Client: The target is NAD(P)H-dependent oxidoreductase subunit E from an unclassified Candidatus Omnitrophota, possibly just one domain of it.

Target sequence: MNNFNLKELDQDAQKIVAQYDKKHAAVLPLLHLAQSKIGYVTPEAEAWVSRWSEVPVVHVREVVTFYSMFHEKPEGKHHIRFCTGTSCMLLGYKKILDHVKQKIGIENGGVSQDGKYSLEEAECLCACEKAPMMQVGDKYYGPLDEKKVDEILDKLK

Starting minibinder: MKEDIREFIRQAVKNDPKVRRAYRRLMKKGYKNASPEEILRELKKHLKSNSKYQWIADILLDAV

Predicted complex (target, then binder):
């Protein structure tokens, strides 16, 4: 359960809404603000956006599900996207992926118990020249072996 | 805001052949250098009526 209090953002929300002639124009800016502070879009954040933008919560949810950058589940401090696409399969990615899972303590995706990592297996990252590869945050890493995985992950605070 | 509009256009073109054809026509007519907002205004004419695409396009254009 996220303990962040959305009331702390009410002054910022008021400023955002004031930028627009129509309050519904603030839906996306408000969602970006809430996610930047909470890490993902909670049902409470959706209701908060609904109130400030005067848009029904069902419509706010449609925006959240429409845009892939909005996350409805918690992410770890370091979100890892590991490539499992067809080209990466040909380069033997599975041993490296298993090593990552074991190192960060995640078997079935989701967030590690300490909240430090989250893992997503992505079927296409369009960077096959660097396979086996993974993305951590905005940075791409590859070609990977178990030692490089350790070096990359050990530097993450 | 422009990146939110670009992503909307990408999704609409991906998921609707009518919108995809309209997008290709715009590129041939010289909209290659047009802003995401200008492209969205033209594509909105081809979005399905009473769909989430219509009202999302409305909120995006009202934010410009």
């Amino acid at each position: 359960m996220n303990n962040f209090n959305l009331k702390e953002l009410d002054q910022d929300a008021q400023k955002i809404v004031a930028q627009y002639d129509k309050k519904h124009a603030a839906v996306l800016p408000l969602l970006h603000l809430a996610q930047s502070k909470i890490g993902y879009v909670t049902p409470e954040a959706e209701a908060w956006v609904s109130r400030w933008s005067e848009v029904p919560v069902v419509h706010v949810r449609e925006v959240v599900t429409f845009y892939s950058m909005f996350h409805e589940k918690p992410e770890g401090k370091h979100h890892i996207r590991f490539c499992t696409g067809t080209s990466c399969m040909l380069l033997g990615y599975k041993k490296i992926l298993d090593h990552v899972k074991q190192k960060i303590g995640i078997e079935n995706g989701g967030v590690s118990q300490d909240g430090k990592y989250s893992l997503e297996e992505a079927e296409c990252l369009c960077a096959c020249e660097k396979a086996p590869m993974m993305q951590v945050g905005d940075k791409y890493y590859g070609p990977l072996d178990e030692k490089k995985v350790d070096e990359i992950l050990d530097k993450l605070k | 805001m422009k990146e939110d509009i670009r992503e909307f256009i990408r999704q609409a073109v991906k998921n609707d052949p009518k919108v995809r054809r309209a997008y290709r026509r715009l590129m041939k007519k010289g909209y290659k250098n047009a802003s995401p907002e200008e492209i969205l205004r033209e594509l909105k004419k081809h979005l399905k009526s009473n769909s989430k695409y219509q009202w999302i396009a409305d909120i995006l254009l009202d934010a410009v």

Consultant: All the structures and binding effects here are computed predictions, not laboratory measurements.

Client: Does M1Q in the binder raise, lower or preserve binding?

Consultant: It is predicted to preserve it. Met1, in the binder's opening loop, rests against the target's Leu28 and Pro29, while the more polar glutamine only grazes Pro29. That greasy contact seems to contribute little. With no gain, the starting design stays.

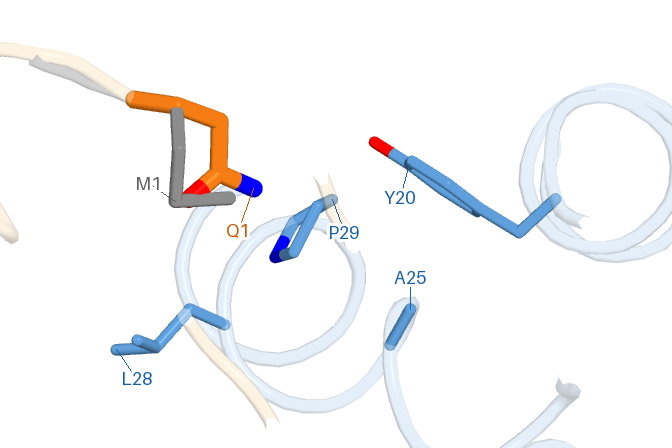
M1Q near the target's Leu28 and Pro29, with the old side chain gray, the new one orange and target residues blue. Here and below, any dashes link polar atoms that lie close in one sampled model; some don't hold up in repeat predictions, and the text doesn't count them.

Client: Are M1I, F8E, Q11V and D62H together harmful or helpful?

Consultant: Very harmful, apparently: no reliable complex is predicted. Originally, the binder's Phe8 and Gln11 in helix 1 lie against the target's Phe66, and its Asp62 in helix 4 engages the target's Lys22 and His24. Putting a charge beside an aromatic ring and removing a salt bridge are both plausible causes, but no single substitution can be blamed.

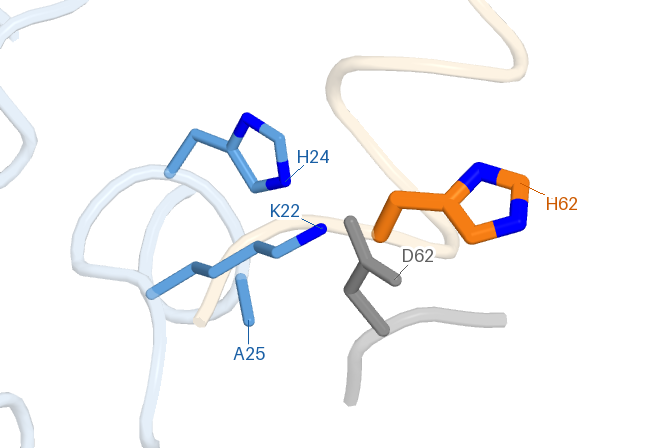
D62H near the target's Lys22, His24 and Ala25, with the candidate laid onto the earlier pose.

Client: Is W55S tolerated without loss of affinity?

Consultant: No, predicted affinity falls. Trp55 in helix 4 covers the target's His59, Glu62 and Val63 and hydrogen-bonds to Glu62. Serine bonds to both His59 and Glu62 but no longer reaches Val63. Elsewhere some contacts form and others go, including the bond from binder Asp4 to target His32. Small polar contacts probably cannot replace the surface a larger side chain covers.

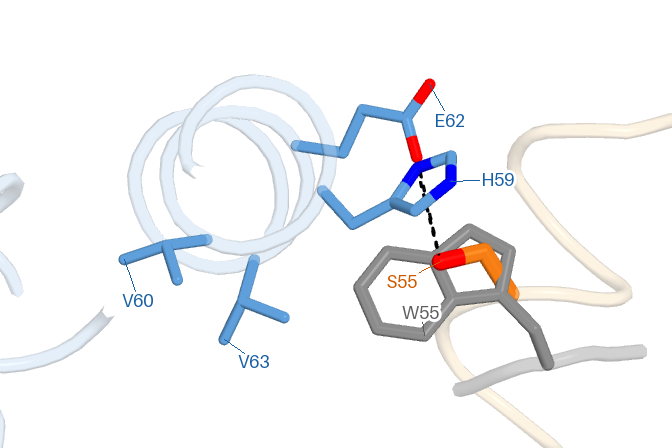
W55S beside the target's His59, Glu62 and Val63.

Client: Indicate whether D62I raises, lowers or preserves binding.

Consultant: It lowers predicted binding sharply. The binder's Asp62 makes a salt bridge with the target's Lys22 and a hydrogen bond with His24. Isoleucine sits against His24 and Ala25 but can make neither interaction, and binder Ile59 also loses touch with His24. This site appears to need the carboxylate's charge and hydrogen bonding.

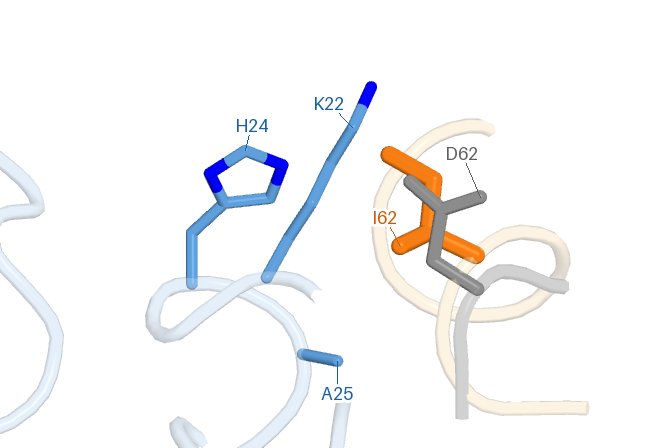
D62I beside the target's Lys22, His24 and Ala25.

Client: Is I59M harmful or helpful?

Consultant: Neither, the predictions suggest. Ile59 in helix 4 nestles against the target's His24 and Val27. Flexible methionine keeps Val27 and trades His24 for Leu28 and Val63. Meanwhile binder Leu60 loses its contact with Leu28, and Asp4 its bond to His32. Gains and losses seem to cancel, so isoleucine stays.

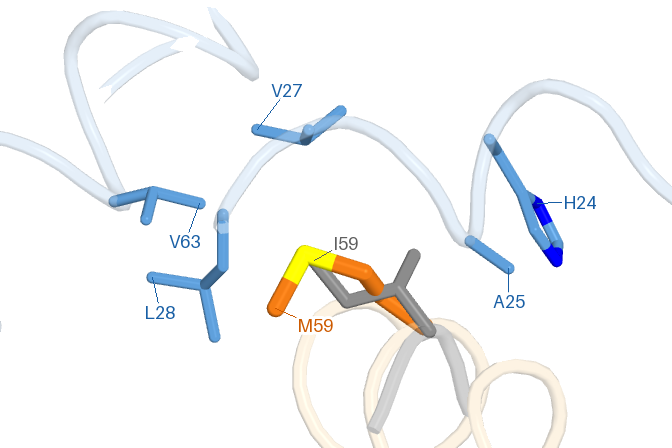
I59M among the target's His24, Val27, Leu28 and Val63.

Client: Is D4E tolerated without loss of affinity?

Consultant: Yes, and predicted affinity even improves. Like the aspartate, Glu4 in helix 1 touches the target's Leu28 and Tyr67, hydrogen-bonds to His32 and makes a backbone hydrogen bond with Tyr67. What is new is a bond from binder Gln11 to the backbone of target Phe66. The longer side chain may let the helix settle more favorably. This candidate becomes the best design so far.

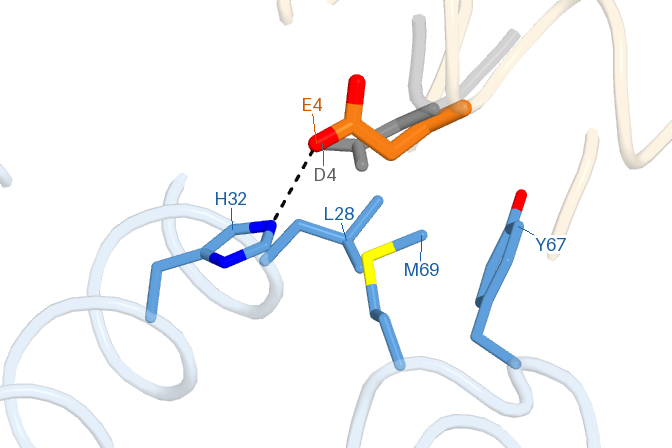
D4E beside the target's Leu28, His32 and Tyr67.

Client: What does I56S do to binding: raise, lower or preserve it?

Consultant: It lowers it greatly in the predictions, leaving no dependable pose. Ile56 in helix 4 presses on the target's Phe66, as do the binder's Phe8, Gln11 and Tyr53. A small polar serine probably leaves a gap in the cluster around that ring.

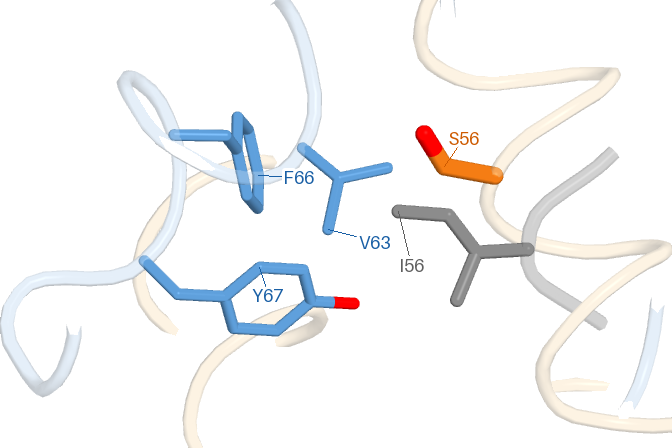
I56S near the target's Val63, Phe66 and Tyr67.

Client: Is the combination of M1I, E7D, Q11A and I59L harmful or helpful?

Consultant: Strongly harmful, by prediction. Ile1 keeps the target's Leu28 but not Pro29, Asp7 still touches Tyr67 as Glu7 does, and Leu59 holds Val27 while swapping His24 for Leu28. Ala11 still meets Phe66 but cannot make glutamine's bond to its backbone. That lost bond may matter, though the substitutions cannot be judged separately.

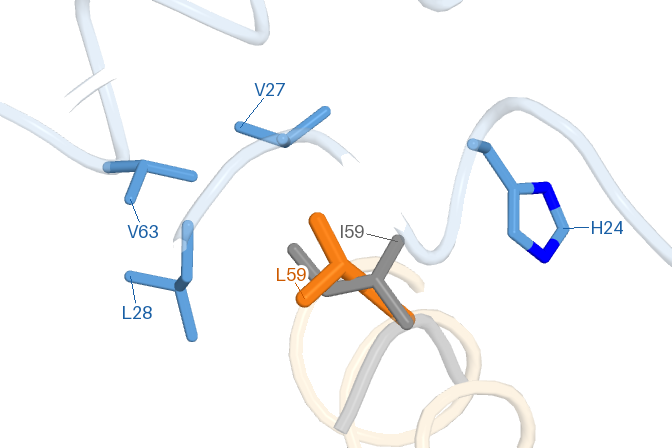
I59L among the target's His24, Val27 and Leu28.

Client: Is E4Q tolerated without loss of affinity?

Consultant: Yes, with predicted affinity about unchanged. Glutamine gives up the target's His32 and Leu28, keeps the packing and backbone bond with Tyr67, and picks up Met69. The negative charge therefore looks dispensable here. Nothing is gained, so Glu4 remains.

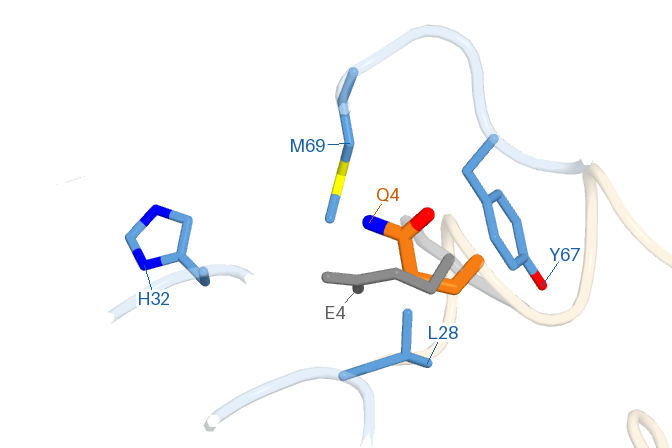
E4Q near the target's Leu28, His32, Tyr67 and Met69.

Client: Indicate whether W55F raises, lowers or preserves binding.

Consultant: It raises predicted binding. Phenylalanine gives up tryptophan's contact and hydrogen bond with the target's Glu62, but keeps His59 and Val63 and adds the target's Val55. Binder Lys52 now lies against Glu62. The smaller ring may fit this partly hydrophobic patch better while still covering far more than serine can. Phe55 joins Glu4 in the best design so far.

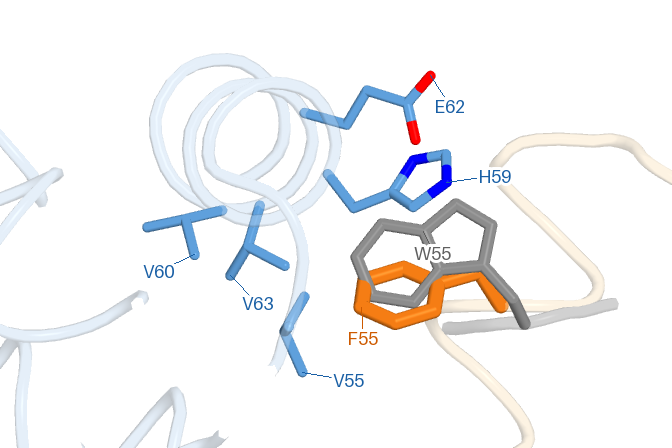
W55F beside the target's Val55, His59, Glu62 and Val63.

Client: Are Y53D, F55N, D58E and A63F together harmful or helpful?

Consultant: Very harmful, apparently, since no trustworthy pose is computed. All sit in helix 4. Beforehand, Tyr53 meets the target's Phe66, Phe55 covers the patch around His59, Asp58 brushes His24, and Ala63 touches Ala25. Two aromatic contacts give way to short polar groups, and a bulky ring replaces a small methyl. Any of these could contribute.

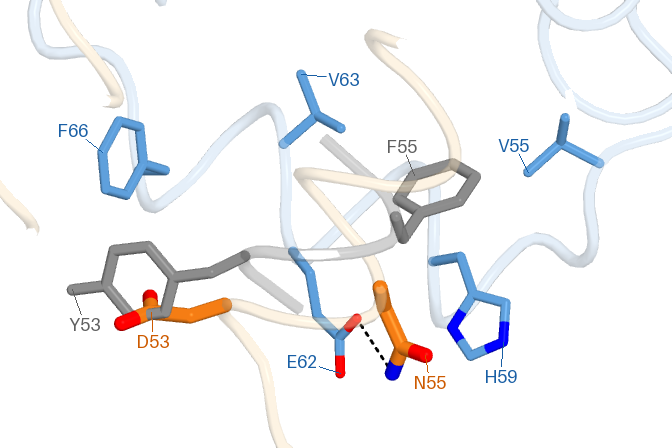
F55N and Y53D near the target's His59, Val63 and Phe66.

Client: Is L60P tolerated without loss of affinity?

Consultant: No, the predicted loss is large, and the binder finds no convincing placement. Leu60 only skims the target's Leu28 and Tyr67 in the best design so far, but it sits within helix 4. Proline lacks the backbone hydrogen a helix needs, so it probably distorts a segment carrying several important contacts.

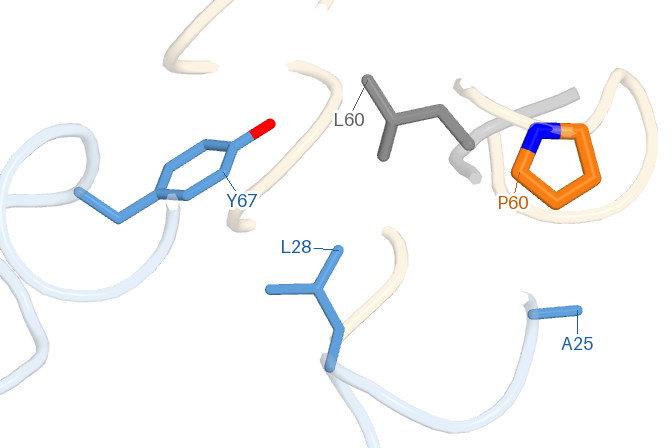
L60P near the target's Leu28 and Tyr67, with the candidate laid onto the earlier pose.

Client: Does Y53F raise, lower or preserve binding?

Consultant: It lowers modelled binding markedly. Tyr53 lies against the target's Phe66, whereas phenylalanine makes no lasting target contact. Helix 1 changes too: Phe8 gains the target's Tyr67, but Met1 leaves Leu28, Glu4 stops packing against Tyr67, and Gln11 loses its bond to Phe66. Only a hydroxyl is removed, and the contacts don't explain why it matters so much.

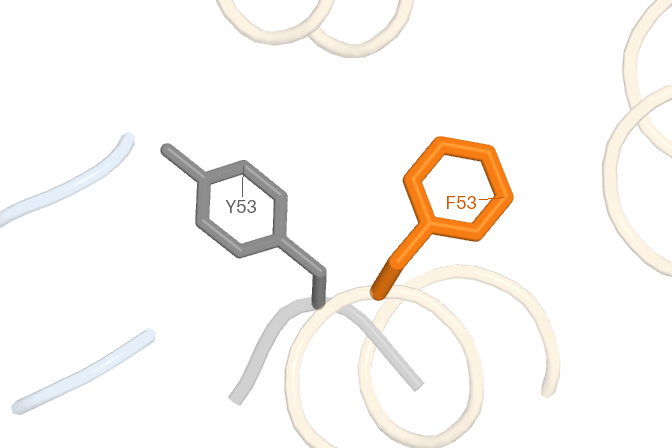
Y53F, with the earlier binder laid onto the new pose.

Client: Is E4I harmful or helpful?

Consultant: Neither, going by the predictions. Like glutamine, isoleucine drops the target's His32 and Leu28, touches Tyr67 and Met69, and retains the backbone bond with Tyr67. Binder Met1 also loses Leu28. Even a nonpolar side chain serves, which suggests that the Tyr67 contacts count for more than the His32 bond. Glu4 stays.

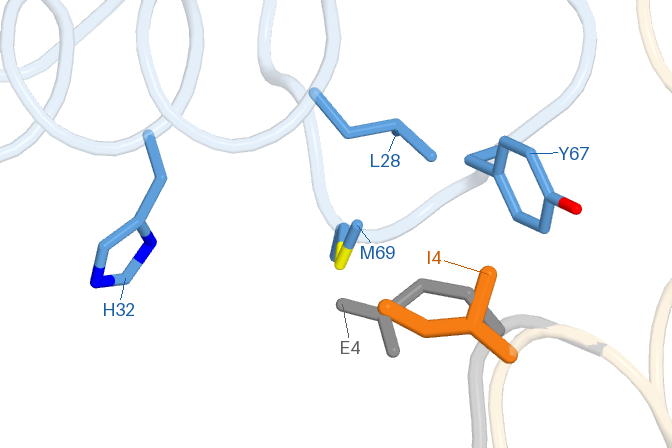
E4I near the target's Leu28, His32, Tyr67 and Met69.

Client: Is E3K tolerated without loss of affinity?

Consultant: Yes, computed affinity is much the same. Glu3 in helix 1 has no persistent target contact, and lysine merely brushes the target's Met69. Reversing a charge at the fringe seems to matter little, and the substitution is not kept.

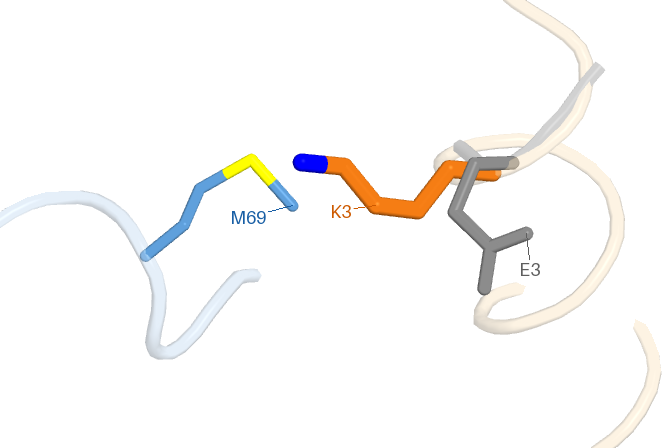
E3K near the target's Met69.

Client: With Phe55 now in the binder, does E4Q raise, lower or preserve binding?

Consultant: It again preserves predicted binding. Gln4 loses the target's His32 and Leu28 and holds on to Tyr67 through packing and the backbone bond, this time without Met69. Tyr67 is the partner common to every residue tried here. The best design so far is unchanged.

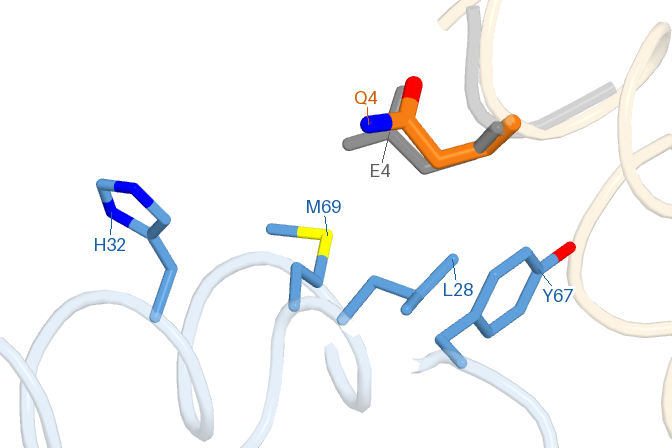
E4Q near the target's Leu28, His32 and Tyr67.

Client: Is L60G harmful or helpful?

Consultant: Very harmful, the predictions indicate. Leucine's light touch on the target's Leu28 and Tyr67 shrinks to Leu28 alone, and binder Glu4 loses its backbone bond with Tyr67. Glycine, like proline, is poor in helices, and it leaves a void. Leu60 probably supports the binder's own shape more than its slight target contacts suggest.

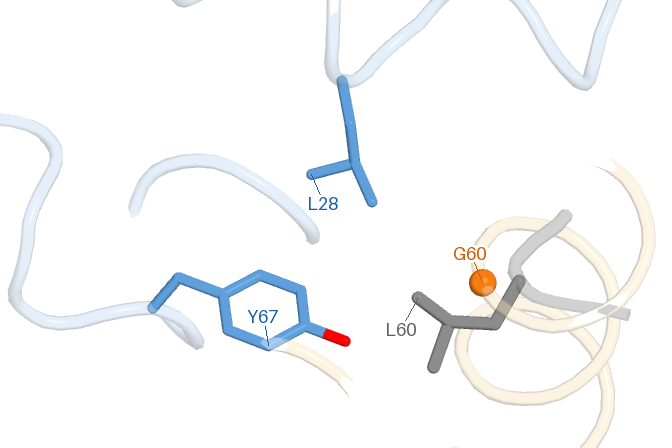
L60G near the target's Leu28 and Tyr67.

Client: Are R10F, Q11K, A22V and F55R together tolerated without loss of affinity?

Consultant: Yes, and affinity is expected to improve. Arg55 gives up the target's Val55 and Val63 but stays against His59 and forms a salt bridge with Glu62. Lys11 keeps glutamine's packing and hydrogen bond with Phe66, and binder Glu7 gains bonds to the side chain and backbone of target Ser68. Positions 10 in helix 1 and 22 in helix 2 have no steady target contact before or after. The new polar interactions could explain the gain, but no substitution can be credited alone. All four enter the best design so far.

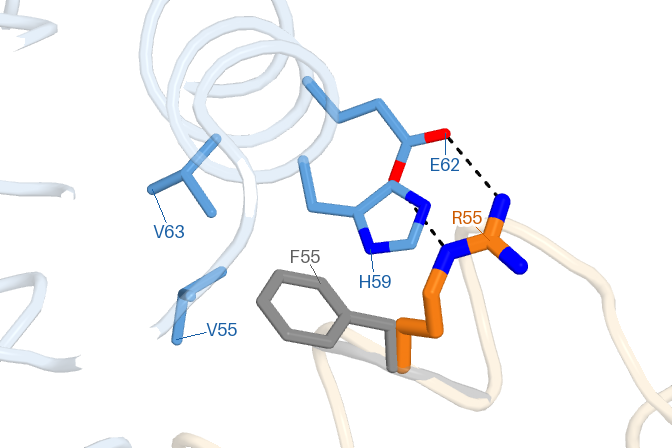
F55R beside the target's Val55, His59, Glu62 and Val63.

Client: Indicate whether E4D, K11R, R55N and I56M together raise, lower or preserve binding.

Consultant: They lower predicted binding severely, and no credible pose emerges. Aspartate undoes the earlier lengthening at position 4, arginine puts a broader group by the target's Phe66, asparagine cannot make the salt bridge with Glu62, and methionine replaces the branched Ile56 against Phe66 and Tyr67. Their individual effects are unknown, and none is kept.

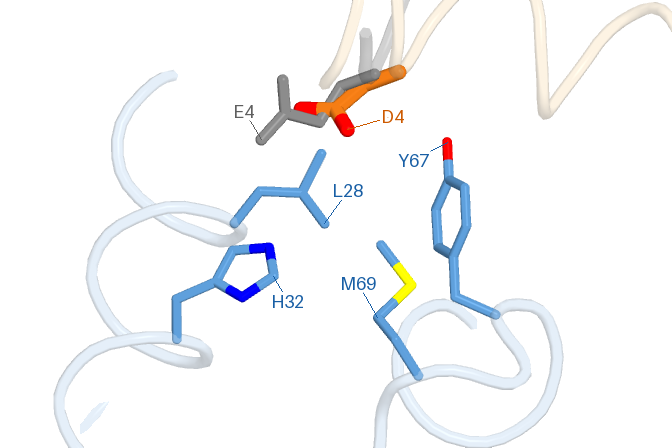
E4D near the target's Leu28, His32, Tyr67 and Met69.

Client: Which design is best overall?

Consultant: The one carrying D4E, R10F, Q11K, A22V and W55R relative to the start. It is predicted to bind far better than the starting design, with a confidently modelled interface.

Final sequence: MKEEIREFIFKAVKNDPKVRRVYRRLMKKGYKNASPEEILRELKKHLKSNSKYQRIADILLDAV

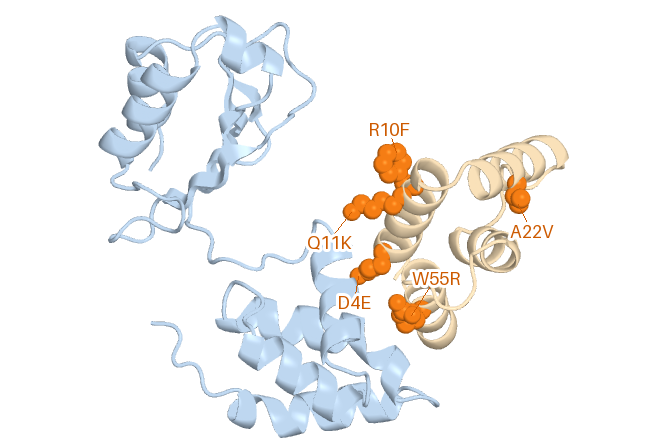
The final complex, with the target pale blue, the binder pale orange and side chains that differ from the start as orange spheres.

Client: What does this target want from a binder?

Consultant: The predictions favor enclosing the target's Phe66 with the binder's Phe8, Tyr53 and hydrophobic Ile56, with glutamine or lysine at 11 bonding to the Phe66 backbone. They also favor acidic Asp62 facing the target's Lys22 and His24.

Binder position 55 does best with a large side chain against the target's His59, either phenylalanine reaching the nearby valines or, in combination, arginine pairing with Glu62. At position 4, glutamate beats aspartate, and glutamine or isoleucine does about as well as glutamate, all holding the target's Tyr67. Glu7 adds bonds to the target's Ser68. Isoleucine or methionine suits position 59 against the target's Val27, while positions 1 and 3 look forgiving.

The predictions argue against serine at 55 or 56, replacing Asp62 with a hydrophobic residue, removing the hydroxyl of Tyr53, and putting proline or glycine in place of Leu60.